A binder to SmpB, the SsrA-binding protein of Mycoplasma, faced a chemically mixed site. Exposed aromatic and aliphatic side chains lay among amides, basic residues and open stretches of backbone, so covering the nonpolar surface also meant accommodating polar groups that would otherwise bond to water. Mutations in a nanobody directed at this site were examined in turn. All structures were modeled, and every effect on binding was a computed estimate that no experiment had checked.

Target sequence: MAKVIAKNPLARWNFDLLETYQAGLVLEGWEVKSIRQKKVDLRGAYCLFRKQELYVVNMHVDRYMNAEGNEKRDRKLLLKKQELRKLALSQKMRGLTIVPVTLTLSPRGLVKLTIALGRGKSKFDKREKIKERDQLRQNRSYF

Starting nanobody: QVQLVESGGGLVQPGRSLRLSCAASGYTISGNLLAWYRQAPGKQRELVASILNADYTFYADSVKGRFTISRDNGKNTVYLQMNSLKPEDTAVYYCNVGAPGYWGQGTQVTVSS

Predicted complex (target, then binder):
Amino acid sequence: MAKVIAKNPLARWNFDLLETYQAGLVLEGWEVKSIRQKKVDLRGAYCLFRKQELYVVNMHVDRYMNAEGNEKRDRKLLLKKQELRKLALSQKMRGLTIVPVTLTLSPRGLVKLTIALGRGKSKFDKREKIKERDQLRQNRSYF
Amino acid sequence: QVQLVESGGGLVQPGRSLRLSCAASGYTISGNLLAWYRQAPGKQRELVASILNADYTFYADSVKGRFTISRDNGKNTVYLQMNSLKPEDTAVYYCNVGAPGYWGQGTQVTVSS
Repeated sequence: MAKVIAKNPLARWNFDLLETYQAGLVLEGWEVKSIRQKKVDLRGAYCLFRKQELYVVNMHVDRYMNAEGNEKRDRKLLLKKQELRKLALSQKMRGLTIVPVTLTLSPRGLVKLTIALGRGKSKFDKREKIKERDQLRQNRSYF
Repeated sequence: QVQLVESGGGLVQPGRSLRLSCAASGYTISGNLLAWYRQAPGKQRELVASILNADYTFYADSVKGRFTISRDNGKNTVYLQMNSLKPEDTAVYYCNVGAPGYWGQGTQVTVSS
């Protein structure tokens, strides 16, 4: 069973999430160590294409001890070629954002990122979500 | 054909302000995340600011409090207001729209005495 390392709490608040994909990441050794300690922040992160490769940007990974490195460097995502083509086409034709949702550690110890195609929510949708959130805070029955 | 055209760059003294604009054509920006990136000589391109809406707006730590990203969906344009400029803000600034991974050609910002 995969272990949840971090969630992007702003993803579902700001986007209607559609198709999801699971990606690997190209990481440096110190980044893997920090991720295993849950020292990562996905708030405000998103994904974009550079030369037909997909990257997660604005993903923060705390430095591990005295490691040298950029905590918010762009990190290449590893997906099947077919998935990359579908994501690129969907983003272009449907005008969707690719947003990271959940960072996990697989049972075999591999770092995985769940990403989703998302449509930005309108102000009306957000007002209804605020009402729901306020009710759930009172009940704390939310899973 | 998607085009992104940055403008508003220039040479300014430290402490001054510039306002960058990025006009998009062939692509509707509404509902999509927009961003400004910068690249200084010899460095990797880095995120400066991004915006979907007021609740999903983020800034690099180095520019927080000094830079403001905004959007005008009616004009299909994203802006970057840059106040209290420092020499370390010297870079080519690029806009990016959330699809299809297109980048503008960039506008040079140089902050020096």

Residues were numbered sequentially along each chain, without an antibody numbering scheme. Initially, binder L33, Y37 and L47 surrounded target Y46. In CDR2, binder L52, N53, Y56 and F58 covered a patch around target L10, N14, F15 and G44, while CDR3 met target Q91 and K92. Each candidate was made from the best design so far.

## Candidate 1: S50P and P100G

With S50P and P100G, the nanobody ranked far higher, and both mutations were carried forward. In CDR3, P100 had rested against target K92, whereas G100 formed backbone hydrogen bonds with target Q91, K92 and L96. Glycine supplies the backbone NH and flexibility that proline lacks, which probably allowed this pairing. In CDR2, P50 extended serine's light contact with target Y46 to G44 and N58. Binder G31 lost a backbone bond to target G120, and binder L47 its packing against target Y46. Neither mutation could be credited alone.

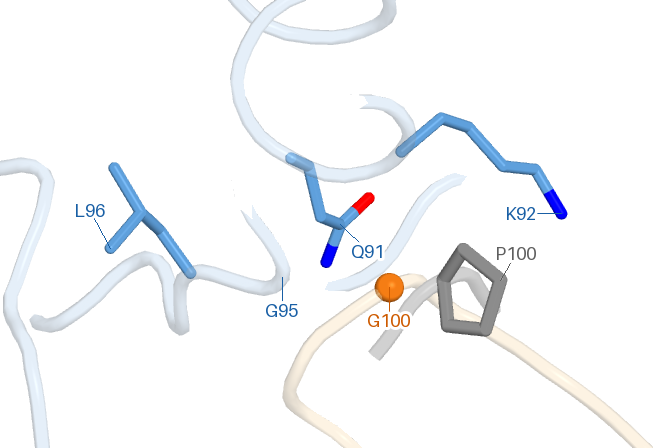
P100G beside target Q91, K92 and L96, with the old binder overlaid on the new pose, the old side chain gray, the new one orange and target residues blue. Each close-up shows one of several predicted models, with close polar atoms joined by dashes; only those that persist from model to model count as bonds in the text.

## Candidate 2: G98S and G100E

The CDR3 pair G98S and G100E ranked lower and was dropped. Binder S98 only brushed the target around Y46 and Q91, without glycine's backbone bond to Q91. Binder E100 lay against target F49, giving up the backbone bonds of G100. Although binder G31 regained its bond to target G120, binder Y37 lost its packing with target L48. The disrupted CDR3 hydrogen bonding was a plausible cause.

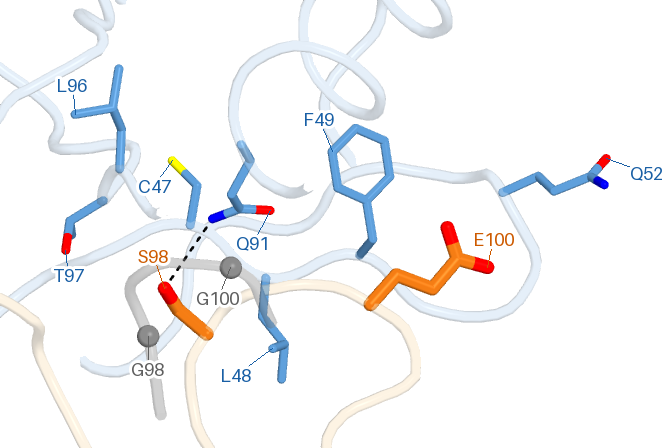
G98S and G100E with target L48, F49, Q91 and L96.

## Candidate 3: Y59W and Y102Q

Together, Y59W and Y102Q were strongly disfavored by the calculation and were not kept. Binder Y59 in CDR2 had only grazed target K72, as Y102 in CDR3 had target K92. The variant could not be placed reliably on the target, and such light contacts did not explain so large a loss.

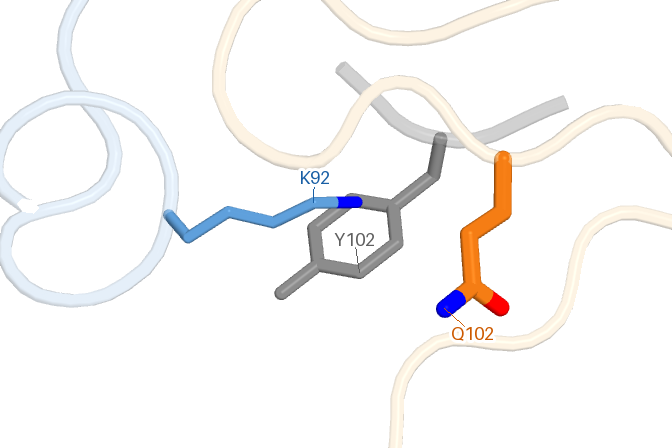
Y102Q near target K92, with the variant overlaid on the earlier pose.

## Candidate 4: T28S and L33P

T28S and L33P, both in CDR1, were predicted to weaken binding and were set aside. Binder position 28 made no persistent contact before or after. Binder L33 had leaned on target Y46, but proline found no lasting partner, and the nanobody sat differently. Lost nonpolar cover for the ring, or proline's constraint on the backbone, may have been responsible.

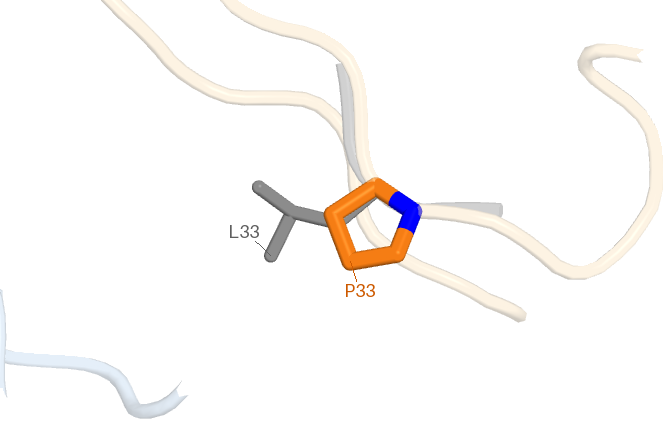
L33P with the old binder overlaid on the new pose and no target residue near enough to draw.

## Candidate 5: Y102D

Y102D made the nanobody far less likely to bind, by the model, so tyrosine stayed. Its glancing contact with target K92 disappeared, as did the backbone bonds from binder G98 to target Q91 and from binder G100 to target K92 and L96. This suggested that tyrosine helped hold CDR3 in shape, a role also consistent with the result for the candidate containing Y102Q.

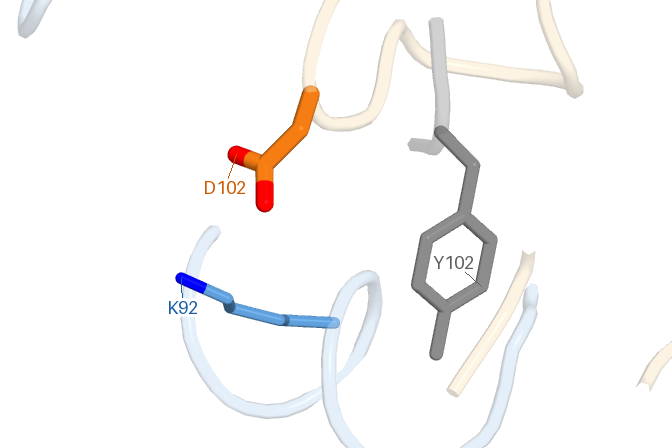
Y102D near target K92, with the old binder overlaid on the new pose.

## Candidate 6: P50S and D55G

The reversion P50S, combined with D55G, ranked far lower and was discarded. Both CDR2 residues had made only faint contacts, P50 with target G44, Y46 and N58, and D55 with target L10, W13 and K126. No dependable complex emerged. Both mutations allow more backbone freedom and might have loosened CDR2, but their effects were not separated.

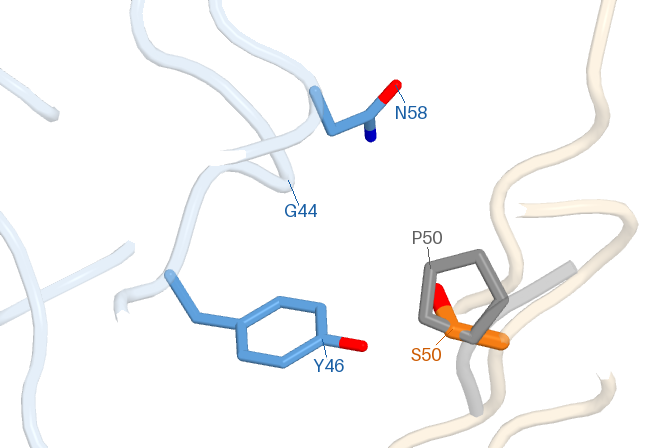
P50S near target G44, Y46 and N58, with the variant overlaid on the earlier pose.

## Candidate 7: Y56H

The Y56H variant was expected to be a much weaker binder and went no further. In CDR2, Y56 had nestled among target L10, N14, F15 and G44 while hydrogen bonding to the backbone of target A45. The variant's placement was uncertain, but histidine's smaller, more polar ring probably covered this patch poorly.

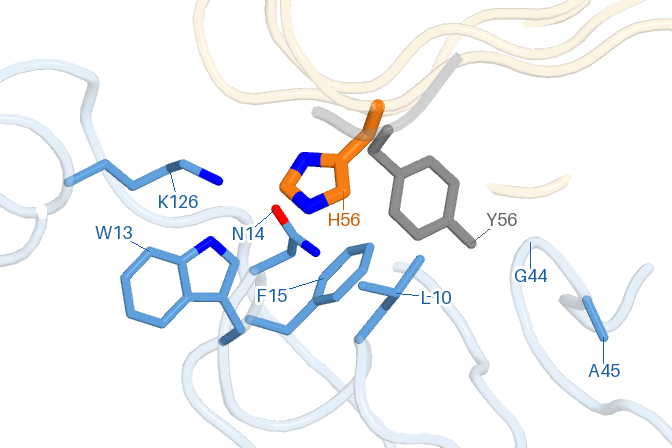
Y56H superimposed on the earlier pose, among target L10, N14, F15, G44 and A45.

## Candidate 8: Y56E

Y56E was predicted to weaken binding sharply and was rejected. The model found no trustworthy arrangement for the complex. Glutamate would have replaced the ring lying against target L10 and F15 with a charge that is costly to remove from water, again pointing to a need for broad nonpolar surface.

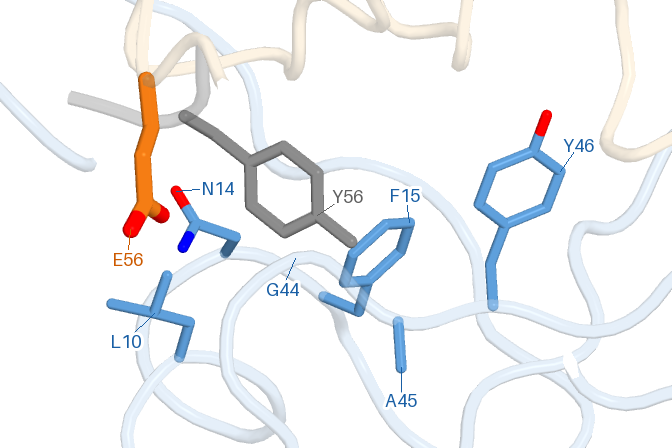
Y56E superimposed on the earlier pose, among target L10, N14, F15, G44 and Y46.

## Candidate 9: N53F

N53F ranked far lower, leaving the best design so far unchanged. In CDR2, N53 had hydrogen bonded to target N14, which a phenyl side chain cannot do. Lost bonding or added bulk could have accounted for the result, though no reliable pose was available to distinguish them.

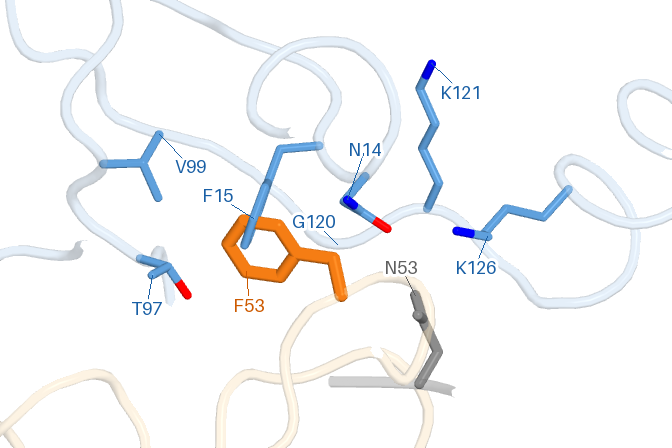
N53F superimposed on the earlier pose, near target N14, F15, G120 and K126.

## Candidate 10: G98N

G98N was predicted to strengthen binding and joined the best design so far. Binder N98 preserved glycine's backbone bond to target Q91, while its side chain lay against target Y46 and hydrogen bonded to target Q91 and the backbone of C47. Binder L47 also recovered its packing against target Y46, although binder G100 lost its bond to target K92. The amide, both donor and acceptor, apparently reached polar partners that serine had only brushed.

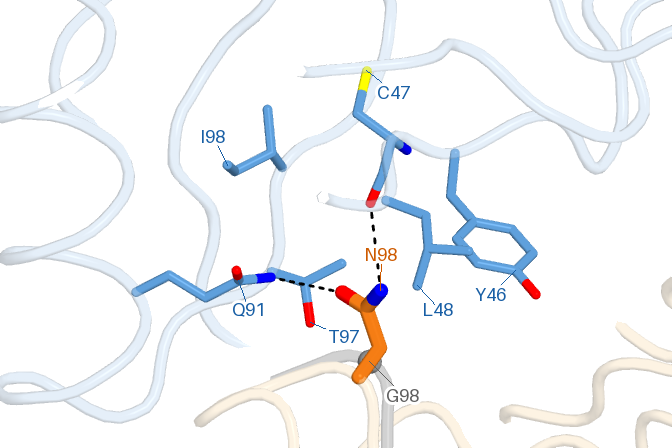
G98N with target Y46, C47 and Q91.

## Candidate 11: G31N

G31N left the ranking essentially unchanged and was not adopted. In CDR1, G31 had skimmed target G120, whereas asparagine settled against target K121 and S122. Extra contact with this polar loop seemed to offer little net benefit.

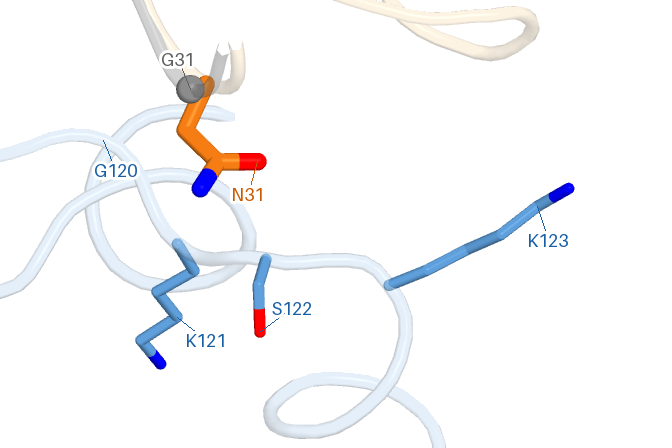
G31N beside target G120, K121 and S122.

## Candidate 12: D55W and Y56V

D55W with Y56V was heavily disfavored by the calculation, and neither was retained. Binder W55 lay against target W13 and K129, where aspartate had lightly met target L10 and W13. Binder V56, however, lost tyrosine's packing with target L10, N14 and G44 and its bonds to the target backbone. Binder F58 also shifted from target L10, R43 and G44 to target N58 and K72. The new contacts apparently could not compensate for the vacated patch.

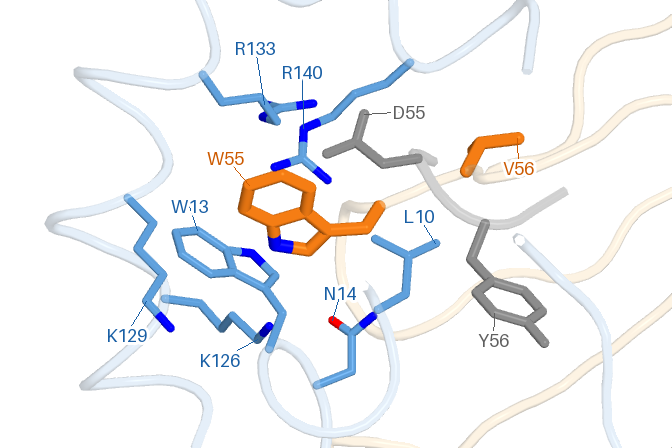
D55W and Y56V with target L10, W13, N14 and K129.

## Candidate 13: N53Y and D55N

A nanobody carrying N53Y and D55N was much less likely to bind, by the model, and was dropped. Its position on the target was unresolved. The mutations removed the amide bonded to target N14 and a charge at the fringe of target L10 and W13. As with N53F, an aromatic ring may have fitted poorly at binder position 53, though D55N could have contributed.

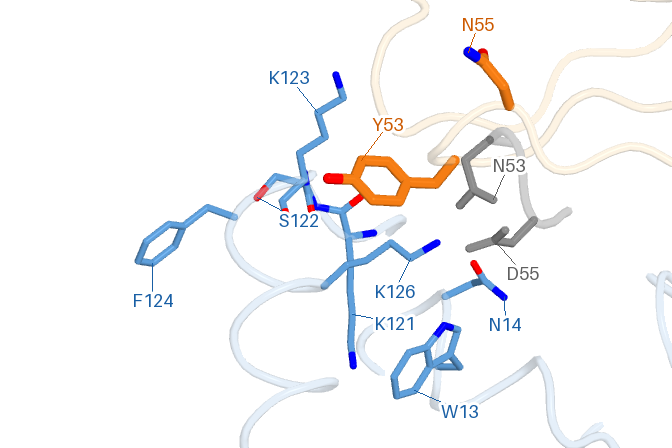
N53Y and D55N superimposed on the earlier pose, near target W13, N14 and K126.

## Candidate 14: L52R

L52R ranked far lower, and leucine was kept. This CDR2 residue had fitted against target N14 and F15, and the variant yielded no credible pose. A long, charged arginine was probably ill suited to contact with a phenyl ring on an already basic surface.

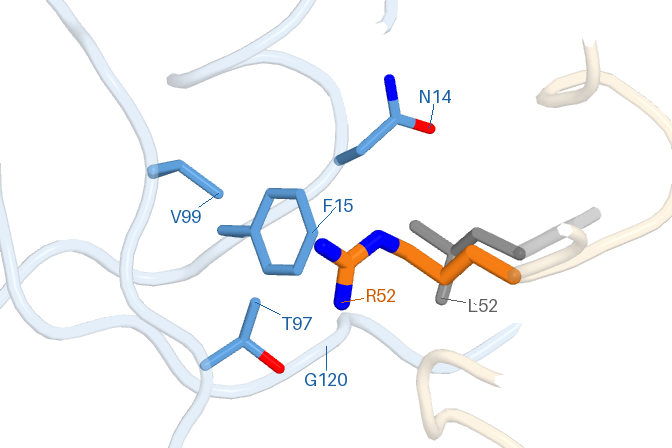
L52R superimposed on the earlier pose, near target N14, F15 and G120.

## Candidate 15: G31N and Y56W

Pairing G31N with Y56W was favored by the calculation, and both entered the best design so far. Binder N31 rested against target S122, replacing glycine's faint contact with target G120. Binder W56 maintained packing with target L10, N14 and G44 but lacked tyrosine's bonds to the backbone of target G44 and A45. Since G31N alone had been neutral, the gain probably came from tryptophan, alone or in concert with it. A broad ring seemed to matter more here than hydrogen bonding, consistent with the histidine, glutamate and valine variants.

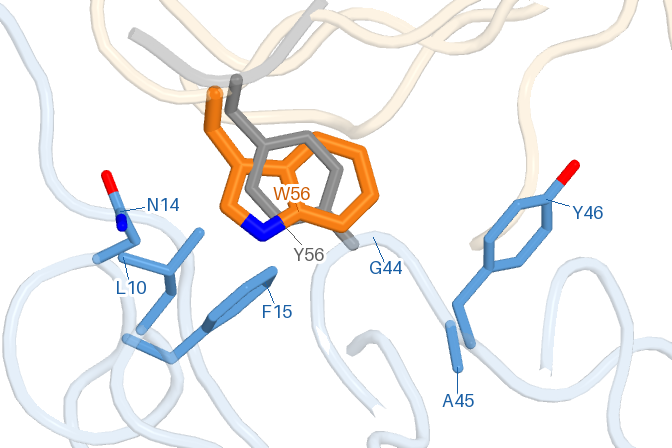
Y56W among target L10, N14, G44 and A45.

## Candidate 16: F58D

F58D was predicted to weaken binding greatly and was discarded. In CDR2, F58 had covered target L10, R43 and G44. Aspartate instead hydrogen bonded to target N58 and formed a salt bridge with target K72. Binder L47 gained contact with target V57, and binder R45 no longer crowded the like charge of target R50, but binder N98 and A99 lost packing with target Y46 and G95, respectively. The polar gains, made in competition with water, presumably did not repay the lost aromatic cover.

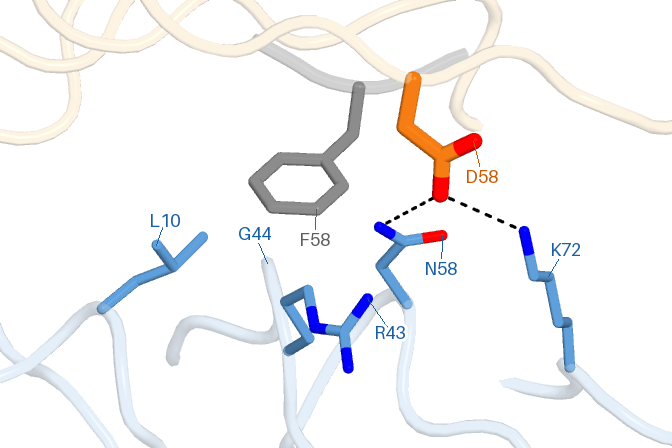
F58D with target L10, R43, G44, N58 and K72.

## Candidate 17: L33V and N98W

L33V and N98W gave a candidate expected to be a far weaker binder, and neither was carried forward. The shorter binder V33 left target Y46 and only grazed target T97. Binder W98 lay against target Y46, L48 and T97 but forfeited asparagine's bonds to target C47 and Q91. Binder W56 and F58 gained contact with target Y46, and binder D55 bonded to target W13, yet framework Y37 lost its bond to target Y46 and its packing with target L48. The indole may have crowded this region, although the valine's share was unknown.

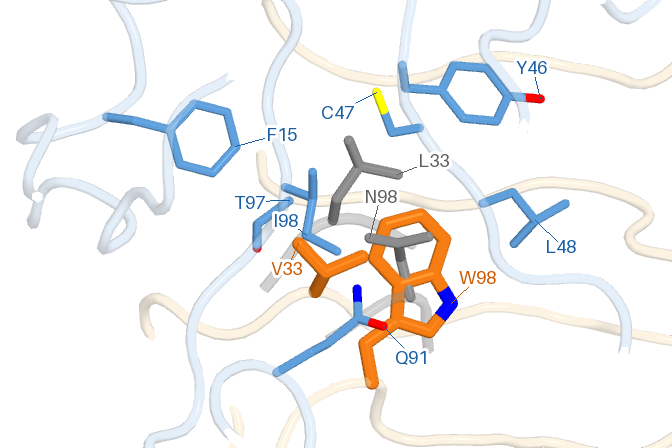
L33V and N98W with target Y46, C47, L48, Q91 and T97.

## The resulting design

The best design overall was candidate 15, carrying G31N, S50P, Y56W, G98N and P100G. It ranked far higher than the starting nanobody, and its interface was predicted with confidence.

Final sequence: QVQLVESGGGLVQPGRSLRLSCAASGYTISNNLLAWYRQAPGKQRELVAPILNADWTFYADSVKGRFTISRDNGKNTVYLQMNSLKPEDTAVYYCNVNAGGYWGQGTQVTVSS

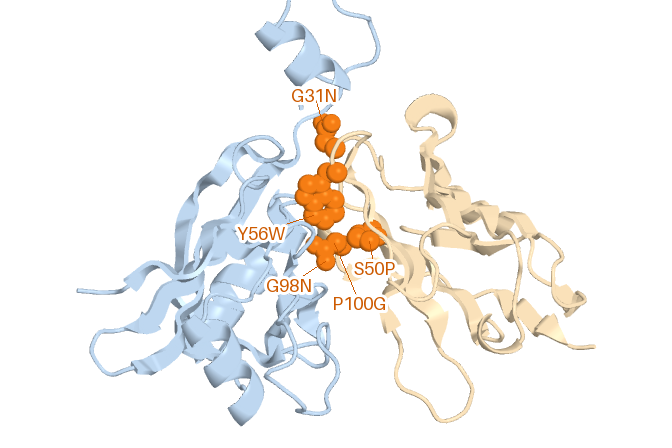
The final complex, with the target pale blue, the binder pale orange and side chains that differ from the start as orange spheres.

The predictions favored aromatic cover for the patch around target L10 and G44, with a large ring at binder position 56 and phenylalanine at 58. Beside these, they favored nonpolar leucine at binder position 52, against target F15, and a compact amide at 53, bonded to target N14. Target Y46 was enclosed by binder L33, Y37, L47, P50 and N98, while framework Y37 and W103 covered target L48. In CDR3, the preferred combination was a hydrogen-bonding asparagine at 98, glycine at 100 and a possibly structural tyrosine at 102, although the benefit of G100 was never separated from that of P50.

The calculation disfavored charges at binder positions 52, 56, 58 and 102, smaller side chains at 56, aromatic bulk at 53, and combinations that removed binder L33 or disrupted CDR3 hydrogen bonds. New contacts, even a salt bridge, did not improve the prediction when they came at the cost of the aromatic cover over target L10 and G44.